# Design review: a minibinder against S-adenosylmethionine decarboxylase proenzyme

The target was the S-adenosylmethionine decarboxylase proenzyme from Actinomycetes, the precursor of an enzyme of polyamine synthesis.

Target sequence, possibly one domain of the protein: MGESRHGNMIAEEIRSLLVEVTGRDELRDIPFDVPLLHEPVALDSISGVRLLRAVHDRYGVDVAAEDLNLDSLASVDALAAFIAERTDQVDGEFARLRKLEAYTPKKLYLVDATYGDSPVLGDAAALESVARSAVEAAGGHVLKDSHVVFPNGAITLVLILAESHLSLHTWPEENLVAIDLFSCGAIEGRIVIDRLTESFGLGEVPVREIDRG

Starting binder, 93 residues: SHDRAKAIAGHFIFDMEEKSMTIEEGEQYLRELIEEILKDMRPGEAAAMAEAFAEEMTEELDADPELSPEMKEAMKRVLAEELRAARERARAQ

Predicted starting complex, target first:
């Protein structure tokens, strides 16, 4: 199997699904290459049906219809590779979100704050890493990112999320940071904002929330 | 639906052979599997899936060299019982 971020993310999610459908917490940390159909895992047929239903619900992939011998149930790695070949990250996240977001309110979260000495806000790589971590800690998924560093050291960062988008801009001459988070409600946007403001050393700052749509 | 039925039937027979089930254990296991397969389906869909599963499982049982004739007959009785029940639920719709 390839060592893609997409495939590895799927493999980790499959272990969570295994725990969910079997109720066997010991499966949470099994190696990805451990045989599923033999001892000590020995996945039974009922759990197999439940797992394949969960895979179909999560990824839109009907394994039983496409893999008649169920070779993809040999291991977590085999199943993850099968799914990855039939999805990309965008399509997989869309299928997951469709099941979670029936009528979720859309919100825009805005922060405008001055900052002191913040090494993170002056370093594009650190800023991107912190922003990605904040999104992921709230259960969000970063699909793409991009930034520009301007001649005066200002940084504009944009993250495209499965859950919409996050942008940041700094004005180092004013020690000002602006944060815009547009969220479809699949994650609690305030969790993202709170982690960002904490990481930037901003303390308590006003957060404006605007309903969209 | 026949492709899904065939895949599930093959895995069931493999699983049953690996576990060396008694006839009674196999009967109960098959009933539980069918219940899980049909879970959350509308009655018409469930009847169609039950029919596809019974057809594919019978074919897999007939091709299998390891299960006893007694076990195969018991499995076919469970399949017939469950298909009849699914069809009756569809008619009551």
């Amino acid at each position: 199997m390839g060592e893609s971020r997409h495939g590895n993310m799927i493999a980790e999610e499959i272990r969570s699904l295994l725990v969910e459908v079997t109720g066997r917490d010991e499966l949470r940390d099994i190696p990805f290459d451990v045989p599923l159909l033999h001892e000590p895992v020995a996945l039974d047929s009922i759990s197999g049906v439940r797992l394949l239903r969960a895979v179909h619900d999560r990824y839109g992939v009907d394994v039983a219809a496409e893999d008649l011998n169920l070779d993809s149930l040999a291991s977590v790695d085999a199943l993850a590779a099968f799914i990855a070949e039939r999805t990309d990250q965008v399509d997989g996240e869309f299928a997951r979100l469709r099941k979670l977001e029936a009528y979720t309110p859309k919100k825009l979260y805005l922060v405008d704050a001055t900052y002191g000495d913040s090494p993170v806000l002056g370093d594009a790589a650190a800023l991107e890493s912190v922003a990605r971590s904040a999104v992921e800690a709230a259960g969000g998924h970063v699909l793409k990112d991009s930034h520009v560093v301007f001649p005066n050291g200002a940084i504009t960062l944009v993250l495209i999320l499965a859950e919409s988008h996050l942008s940041l801009h700094t004005w180092p001459e004013e020690n000002l940071v602006a944060i815009d988070l547009f969220s479809c409600g699949a994650i609690e946007g305030r969790i993202v904002i709170d982690r960002l403001t904490e990481s930037f050393g901003l303390g308590e700052v006003p957060v404006r929330e605007i309903d969209r749509g | 639906s026949h492709d899904r039925a065939k895949a599930i039937a093959g895995h069931f027979i493999f699983d049953m052979e690996e576990k060396s089930m008694t006839i009674e254990e196999g009967e109960q296991y098959l009933r539980e599997l069918i219940e899980e397969i049909l879970k959350d389906m509308r009655p018409g869909e469930a009847a169609a899936m039950a029919e596809a599963f019974a057809e594919e499982m019978t074919e897999e049982l007939d091709a299998d060299p390891e299960l006893s004739p007694e076990m195969k007959e018991a499995m076919k009785r469970v399949l017939a019982e469950e298909l009849r029940a699914a069809r009756e639920r569809a008619r009551a719709q």

The target's site included a helix carrying S45, I46, G48, V49, R50, L52 and R53, which placed hydrophobic side chains beside two positive charges. The preceding loop supplied L37, H38, L43 and D44, and a stretch from V63 to L73 added alanines and leucines around the acidic E66 and D67. The binder faced this surface with its first two helices.

All structures and binding outcomes here were computed rather than measured. Each trial was made from, and compared with, the best design up to that point, called the parent sequence.

## Trial 1: A7R

In the binder's first helix, A7 rested against the target's A64, L68 and L70. A7R was flagged as probably binding more loosely than the parent sequence and was dropped. The variant could not be placed reliably on the target, possibly because a long, charged side chain did not fit a nonpolar space occupied by a methyl group.

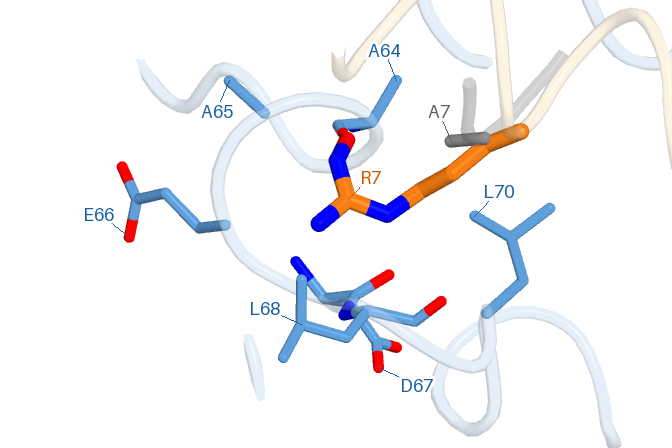
A7R near target A64, L68 and L70, with the old side chain gray, the new one orange and target residues blue. In every panel, a dashed line is a polar contact in that particular model; the description keeps to bonds found in a majority of the models.

## Trial 2: D3G

Near the start of the first helix, D3 lay against the target's A65 and L68. When D3G modified the binder, its predicted affinity rose, and the substitution was carried forward. Glycine only grazed target A64 and L68, so the benefit may have come from removing a carboxylate from a nonpolar surface near the target's acidic E66 and D67.

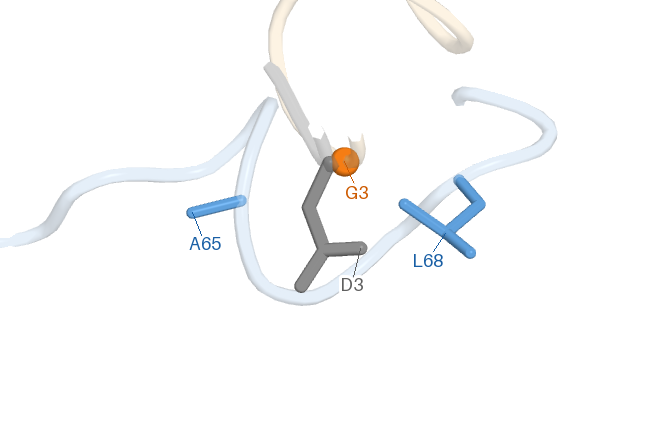
D3G beside target A65 and L68.

## Trial 3: R4M+L33Y+E36H

The binder's R4 formed a salt bridge with target D62 and touched A64. In the second helix, L33 met target S45 and I46, while E36 lay along I46, V49 and R50 and formed salt bridges with R50 and R53. With R4M+L33Y+E36H, the modelled association deteriorated sharply, and the parent sequence stood. No dependable binding arrangement emerged. Lost charge pairing was a plausible cause, although the three effects could not be separated.

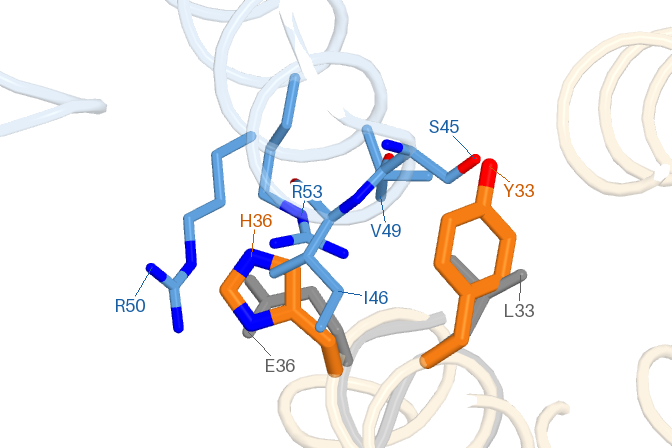
E36H and L33Y laid onto the earlier design's pose, near target S45, I46, V49, R50 and R53.

## Trial 4: A7E+I8T+Y29N

The binder's A7 sat against target A64, L68 and L70, and its I8 against V49. Its Y29 touched target I46 and hydrogen-bonded to the backbone of S45. Under A7E+I8T+Y29N, computed affinity moved steeply downward, and the set was discarded. The complex was too uncertain for contacts to be read, but placing three more polar residues against a largely hydrophobic surface probably undermined packing.

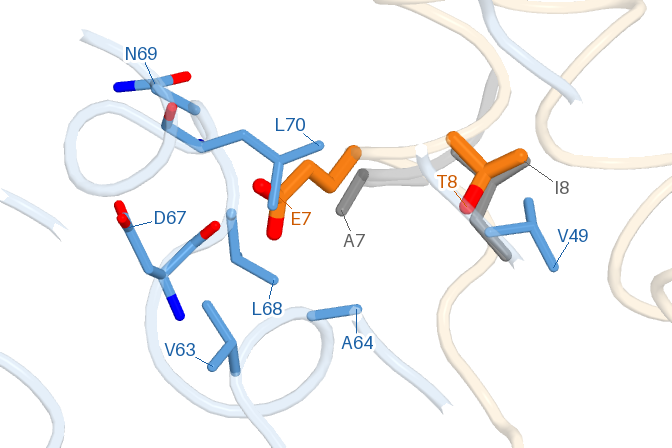
A7E and I8T laid onto the earlier design's pose, near target V49, A64, L68 and L70.

## Trial 5: F12W

F12, in the first helix, made only glancing contact with target S45. With F12W in place, the target was predicted to be engaged less well than by the parent sequence, so phenylalanine stayed. Tryptophan likewise only brushed S45, while binder H11 gained packing and a hydrogen bond there and binder I37 reached target V49. These contacts did not explain the decline.

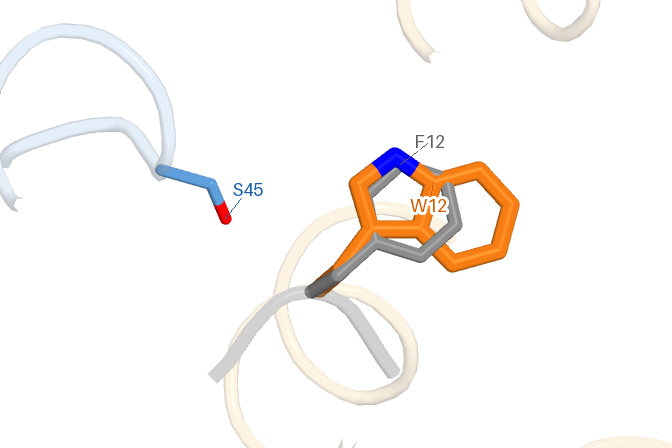
F12W beside target S45.

## Trial 6: R4F+F12M+E36I

The binder's R4 paired with target D62, its F12 skimmed S45, and its E36 paired with R50 and R53. R4F+F12M+E36I was flagged as probably far looser than the parent sequence and was not kept.

F4 still touched target A64, and I36 still met I46, V49 and R50, but their salt bridges were gone. Binder A7 also lost target L68, and binder F14 lost H38. New hydrogen bonds to target S45 and R53 apparently could not compensate, though no single substitution could be blamed.

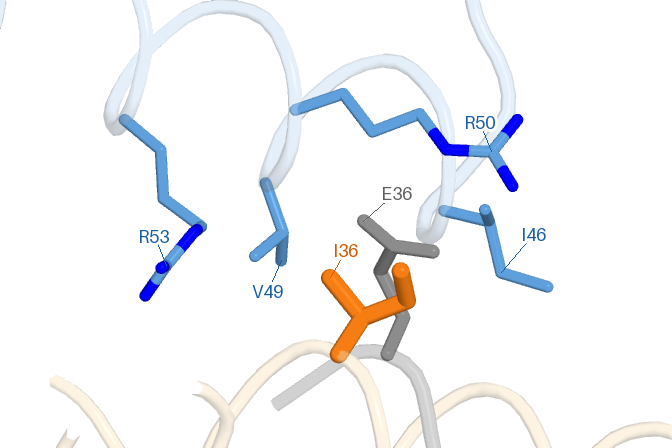
E36I among target I46, V49, R50 and R53.

## Trial 7: E36M

Binder E36, the partner of target R50 and R53, was next changed alone. Through E36M, predicted affinity fell greatly, and glutamate was retained. Methionine kept contact with target V49 and R50, and its backbone still hydrogen-bonded to R53, but both salt bridges and the I46 contact disappeared. Negative charge was the likely requirement, consistent with the earlier variants carrying histidine or isoleucine here.

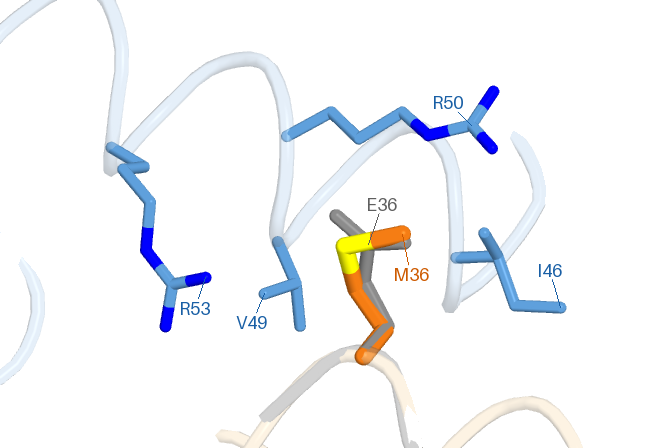
E36M among target I46, V49, R50 and R53.

## Trial 8: P65E

P65 lay in a binder loop with no lasting contact to the target. With P65E, the modelled association seemed to hold, and the parent sequence was left unchanged. Glutamate found no partner either, as expected away from the interface.

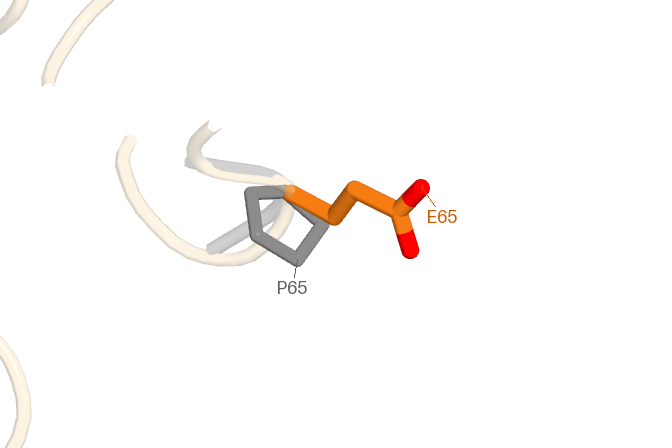
P65E, with no target residue near enough to be drawn.

## Trial 9: D15N

In the first helix, D15 touched target D44 and hydrogen-bonded to both the backbone and side chain of S45. Under D15N, predicted affinity moved downward, so aspartate stayed. Asparagine preserved both bonds, and binder H11 and F12 gained bonds to S45, but the D44 contact was lost. That loss, or weaker bonding by a neutral amide, may have mattered in this parent sequence.

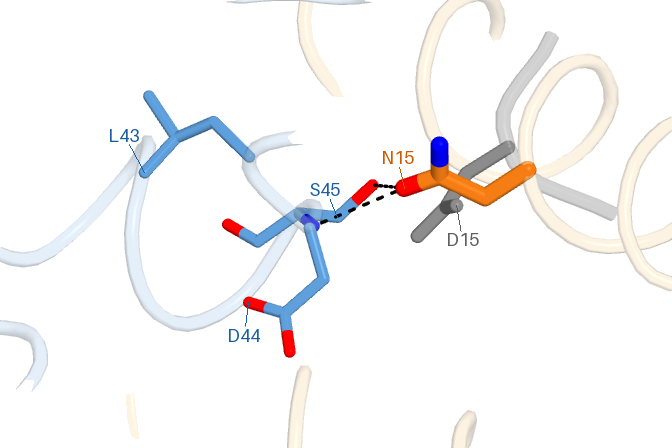
D15N beside target L43, D44 and S45.

## Trial 10: R4Y+H11W+Y29F

The binder's R4 paired with target D62 and touched A64, while its H11 contacted only L37. Its Y29 met target I46 and bonded to the S45 backbone. With R4Y+H11W+Y29F in place, the target was predicted to be engaged better, and all three substitutions entered the parent sequence.

W11 spread across target L37, L43, D44, S45, G48, L70 and L73 and hydrogen-bonded to the L43 backbone. Y4 kept target A64 without the salt bridge, and F29 lay on D44 and I46 without the hydrogen bond. Binder I37 and K39 gained contacts, while A7 and F14 lost some. The indole, a broad nonpolar ring with an NH donor, appeared well suited to this leucine-lined pocket, but its contribution was not isolated.

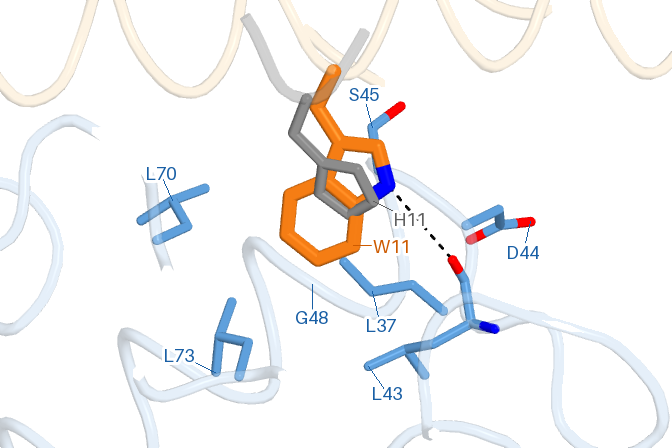
H11W among target L37, L43, D44, S45, G48, L70 and L73.

## Trial 11: D15N

In the new parent sequence, D15 still touched target D44 and bonded to S45. D15N was flagged as probably indistinguishable in binding and was not adopted. This time asparagine kept the D44 contact along with the hydrogen bonds. Neighboring binder W11 may have steadied the region, making the charge dispensable.

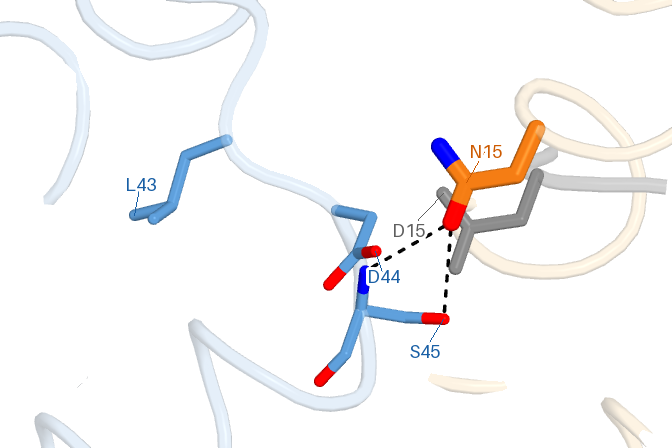
D15N near target L43, D44 and S45.

## Trial 12: E32M

E32, in the second helix, leaned on target I46. When E32M modified the binder, computed affinity held steady, and the parent sequence stayed as it was. Methionine made the same contact, suggesting that the aliphatic part of glutamate already supplied what this position needed.

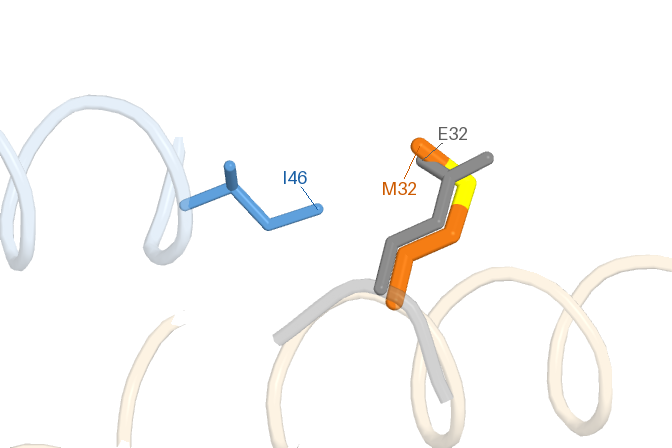
E32M beside target I46.

## Trial 13: D15M

Binder D15 lay against target D44 and bonded to S45 at the start of the target helix. With D15M, the predicted association deteriorated severely, and the substitution was rejected. Methionine touched D44 but made neither hydrogen bond, and binder F29 lost its own D44 contact. Since asparagine had cost less or nothing, hydrogen bonding seemed more important here than charge.

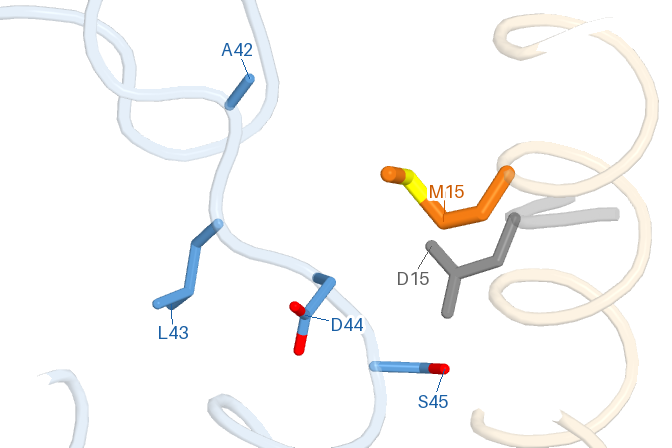
D15M beside target A42, L43, D44 and S45.

## Trial 14: F29M+L33Y+K39W

The binder's F29 covered target D44 and I46, its L33 met S45 and I46, and its loop residue K39 lay against the like-charged R53. Under F29M+L33Y+K39W, modelled affinity moved downward, and none was kept.

Y33 added target V49, and W39 touched R53 without the repulsion. However, M29 had no persistent contact, and binder I8 lost V49. Losing the ring at position 29, or tyrosine displacing I8, could have outweighed the gains.

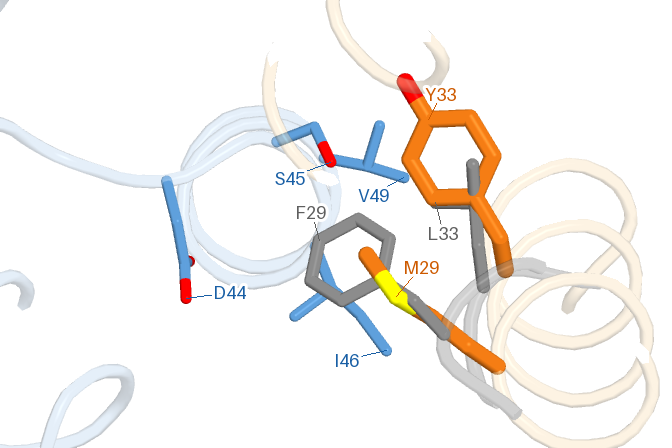
L33Y and F29M near target D44, S45, I46 and V49.

## Trial 15: I8F+W11M+E32V

The binder's I8 touched target V49, its W11 filled the leucine-lined pocket, and its E32 met I46. With I8F+W11M+E32V in place, predicted engagement was worse, and the parent sequence stood.

F8 reached target S45, G48, V49, L52 and L70, and V32 kept I46. M11 retained only S45 and lost the bond to the L43 backbone. Broader packing at position 8 probably failed to replace the tryptophan, although the substitutions were not tested separately.

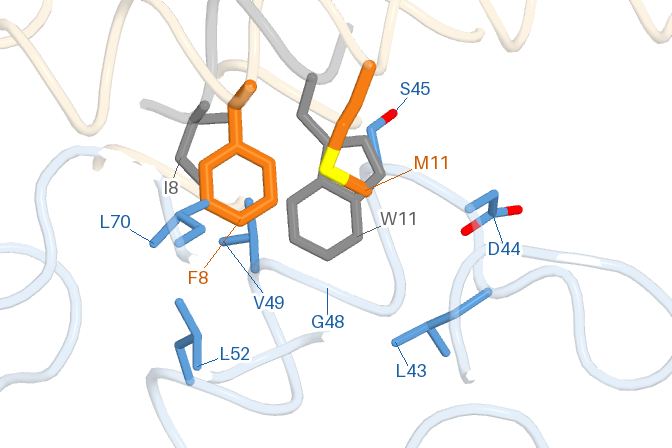
W11M and I8F among target L43, S45, G48, V49, L52 and L70.

## Trial 16: G3L

Binder G3 only skimmed target L68. G3L was flagged as probably binding about as tightly as the parent sequence, and glycine stayed. Leucine lightly brushed target A64, A65 and L68, while binder K39 lost its packing against R53. Tolerance of leucine suggested that the earlier gain here came from removing aspartate more than from making room.

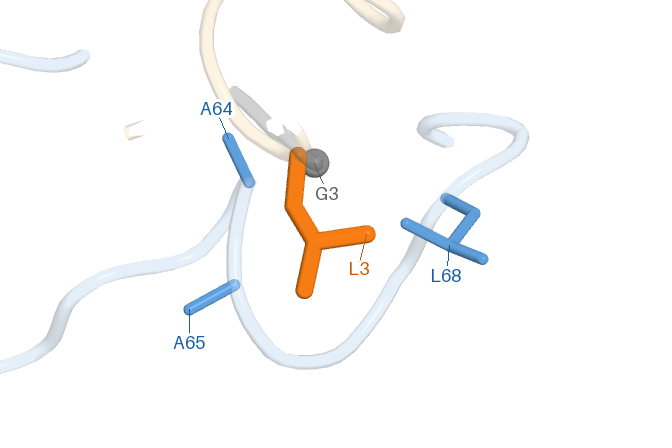
G3L beside target A64, A65 and L68.

## Trial 17: G10Q

G10, within the first helix, had no stable contact with the target. Through G10Q, predicted affinity rose, and the variant became the parent sequence. Glutamine only grazed target L70, which binder A7 no longer touched, but binder S1 gained hydrogen bonds to the A64 backbone and contact with A65. The effect may have been indirect, with replacement of a flexible glycine steadying the helix and repositioning its N-terminus.

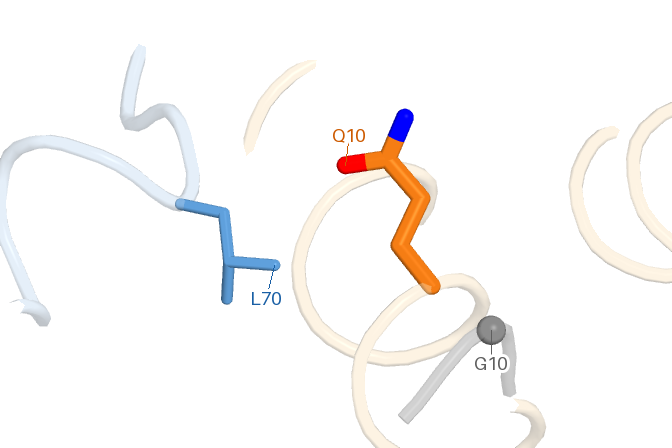
G10Q beside target L70.

## Trial 18: Q10F

Binder Q10 lay just within reach of target L70. With Q10F, the modelled association seemed to deteriorate, and glutamine was retained. Phenylalanine found no consistent contact, binder A7 returned to L70, and binder S1 lost its hold on target A64 and A65. This reversal supported a link between glutamine and the seating of the N-terminus, which merely replacing glycine did not seem to secure.

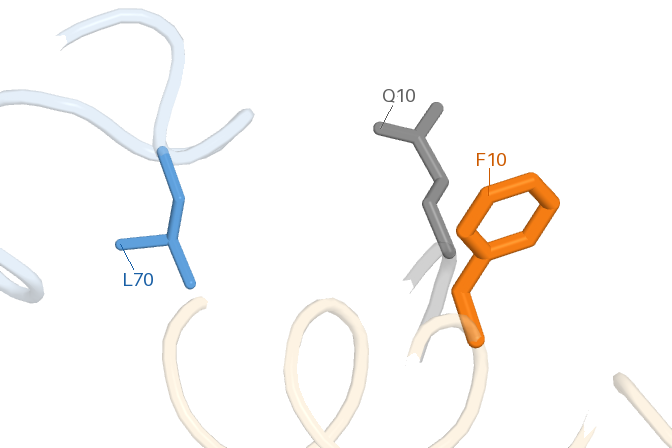
Q10F beside target L70.

## The final design: D3G+R4Y+G10Q+H11W+Y29F

The best design came from trial 17. It was predicted to bind far better than the starting binder, and its interface was modelled with confidence.

Final sequence: SHGYAKAIAQWFIFDMEEKSMTIEEGEQFLRELIEEILKDMRPGEAAAMAEAFAEEMTEELDADPELSPEMKEAMKRVLAEELRAARERARAQ

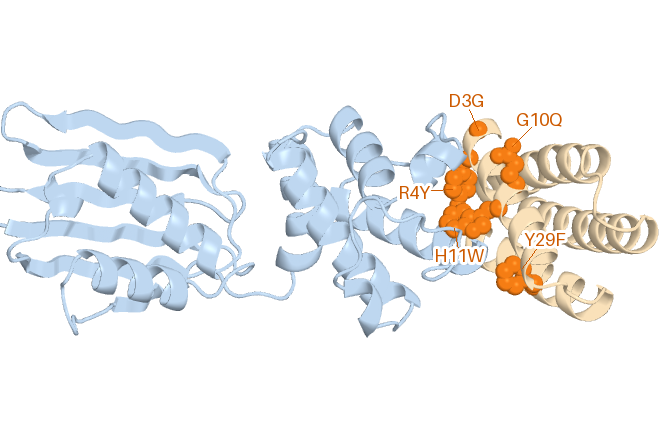
The whole final complex, with the target pale blue, the binder pale orange and side chains that differ from the start as orange spheres.

## What the predictions favored

The predictions favored a hydrophobic center with specific polar contacts around it. In the best design, binder W11 occupied the pocket lined by target L37, L43, L70 and L73, F29 covered D44 and I46, and Y4 met L52, V63 and A64. These aromatic residues were favored as a set. Binder I8, L33 and I37 completed the packing over target I46 and V49.

The clearest individual preferences were for glutamate at binder position 36, facing target R50 and R53, and a hydrogen-bonding side chain at position 15, facing S45. Aspartate was the safer choice there, since asparagine matched it only in the later background. Glycine or leucine suited position 3, alanine was preferred at 7, and glutamine did best at 10. Positions 32 and 65 tolerated the one substitution tried at each. Binder F14, against target L37 and H38, and binder K19, paired with D44, were never varied.

The predictions argued against removing the charge at 36 or the hydrogen bonds at 15, and against aspartate at 3, long charged residues at 7, phenylalanine at 10 and tryptophan at 12. Combinations that gave up the aromatic ring at 11 or 29 also fared worse, even when they added contacts elsewhere.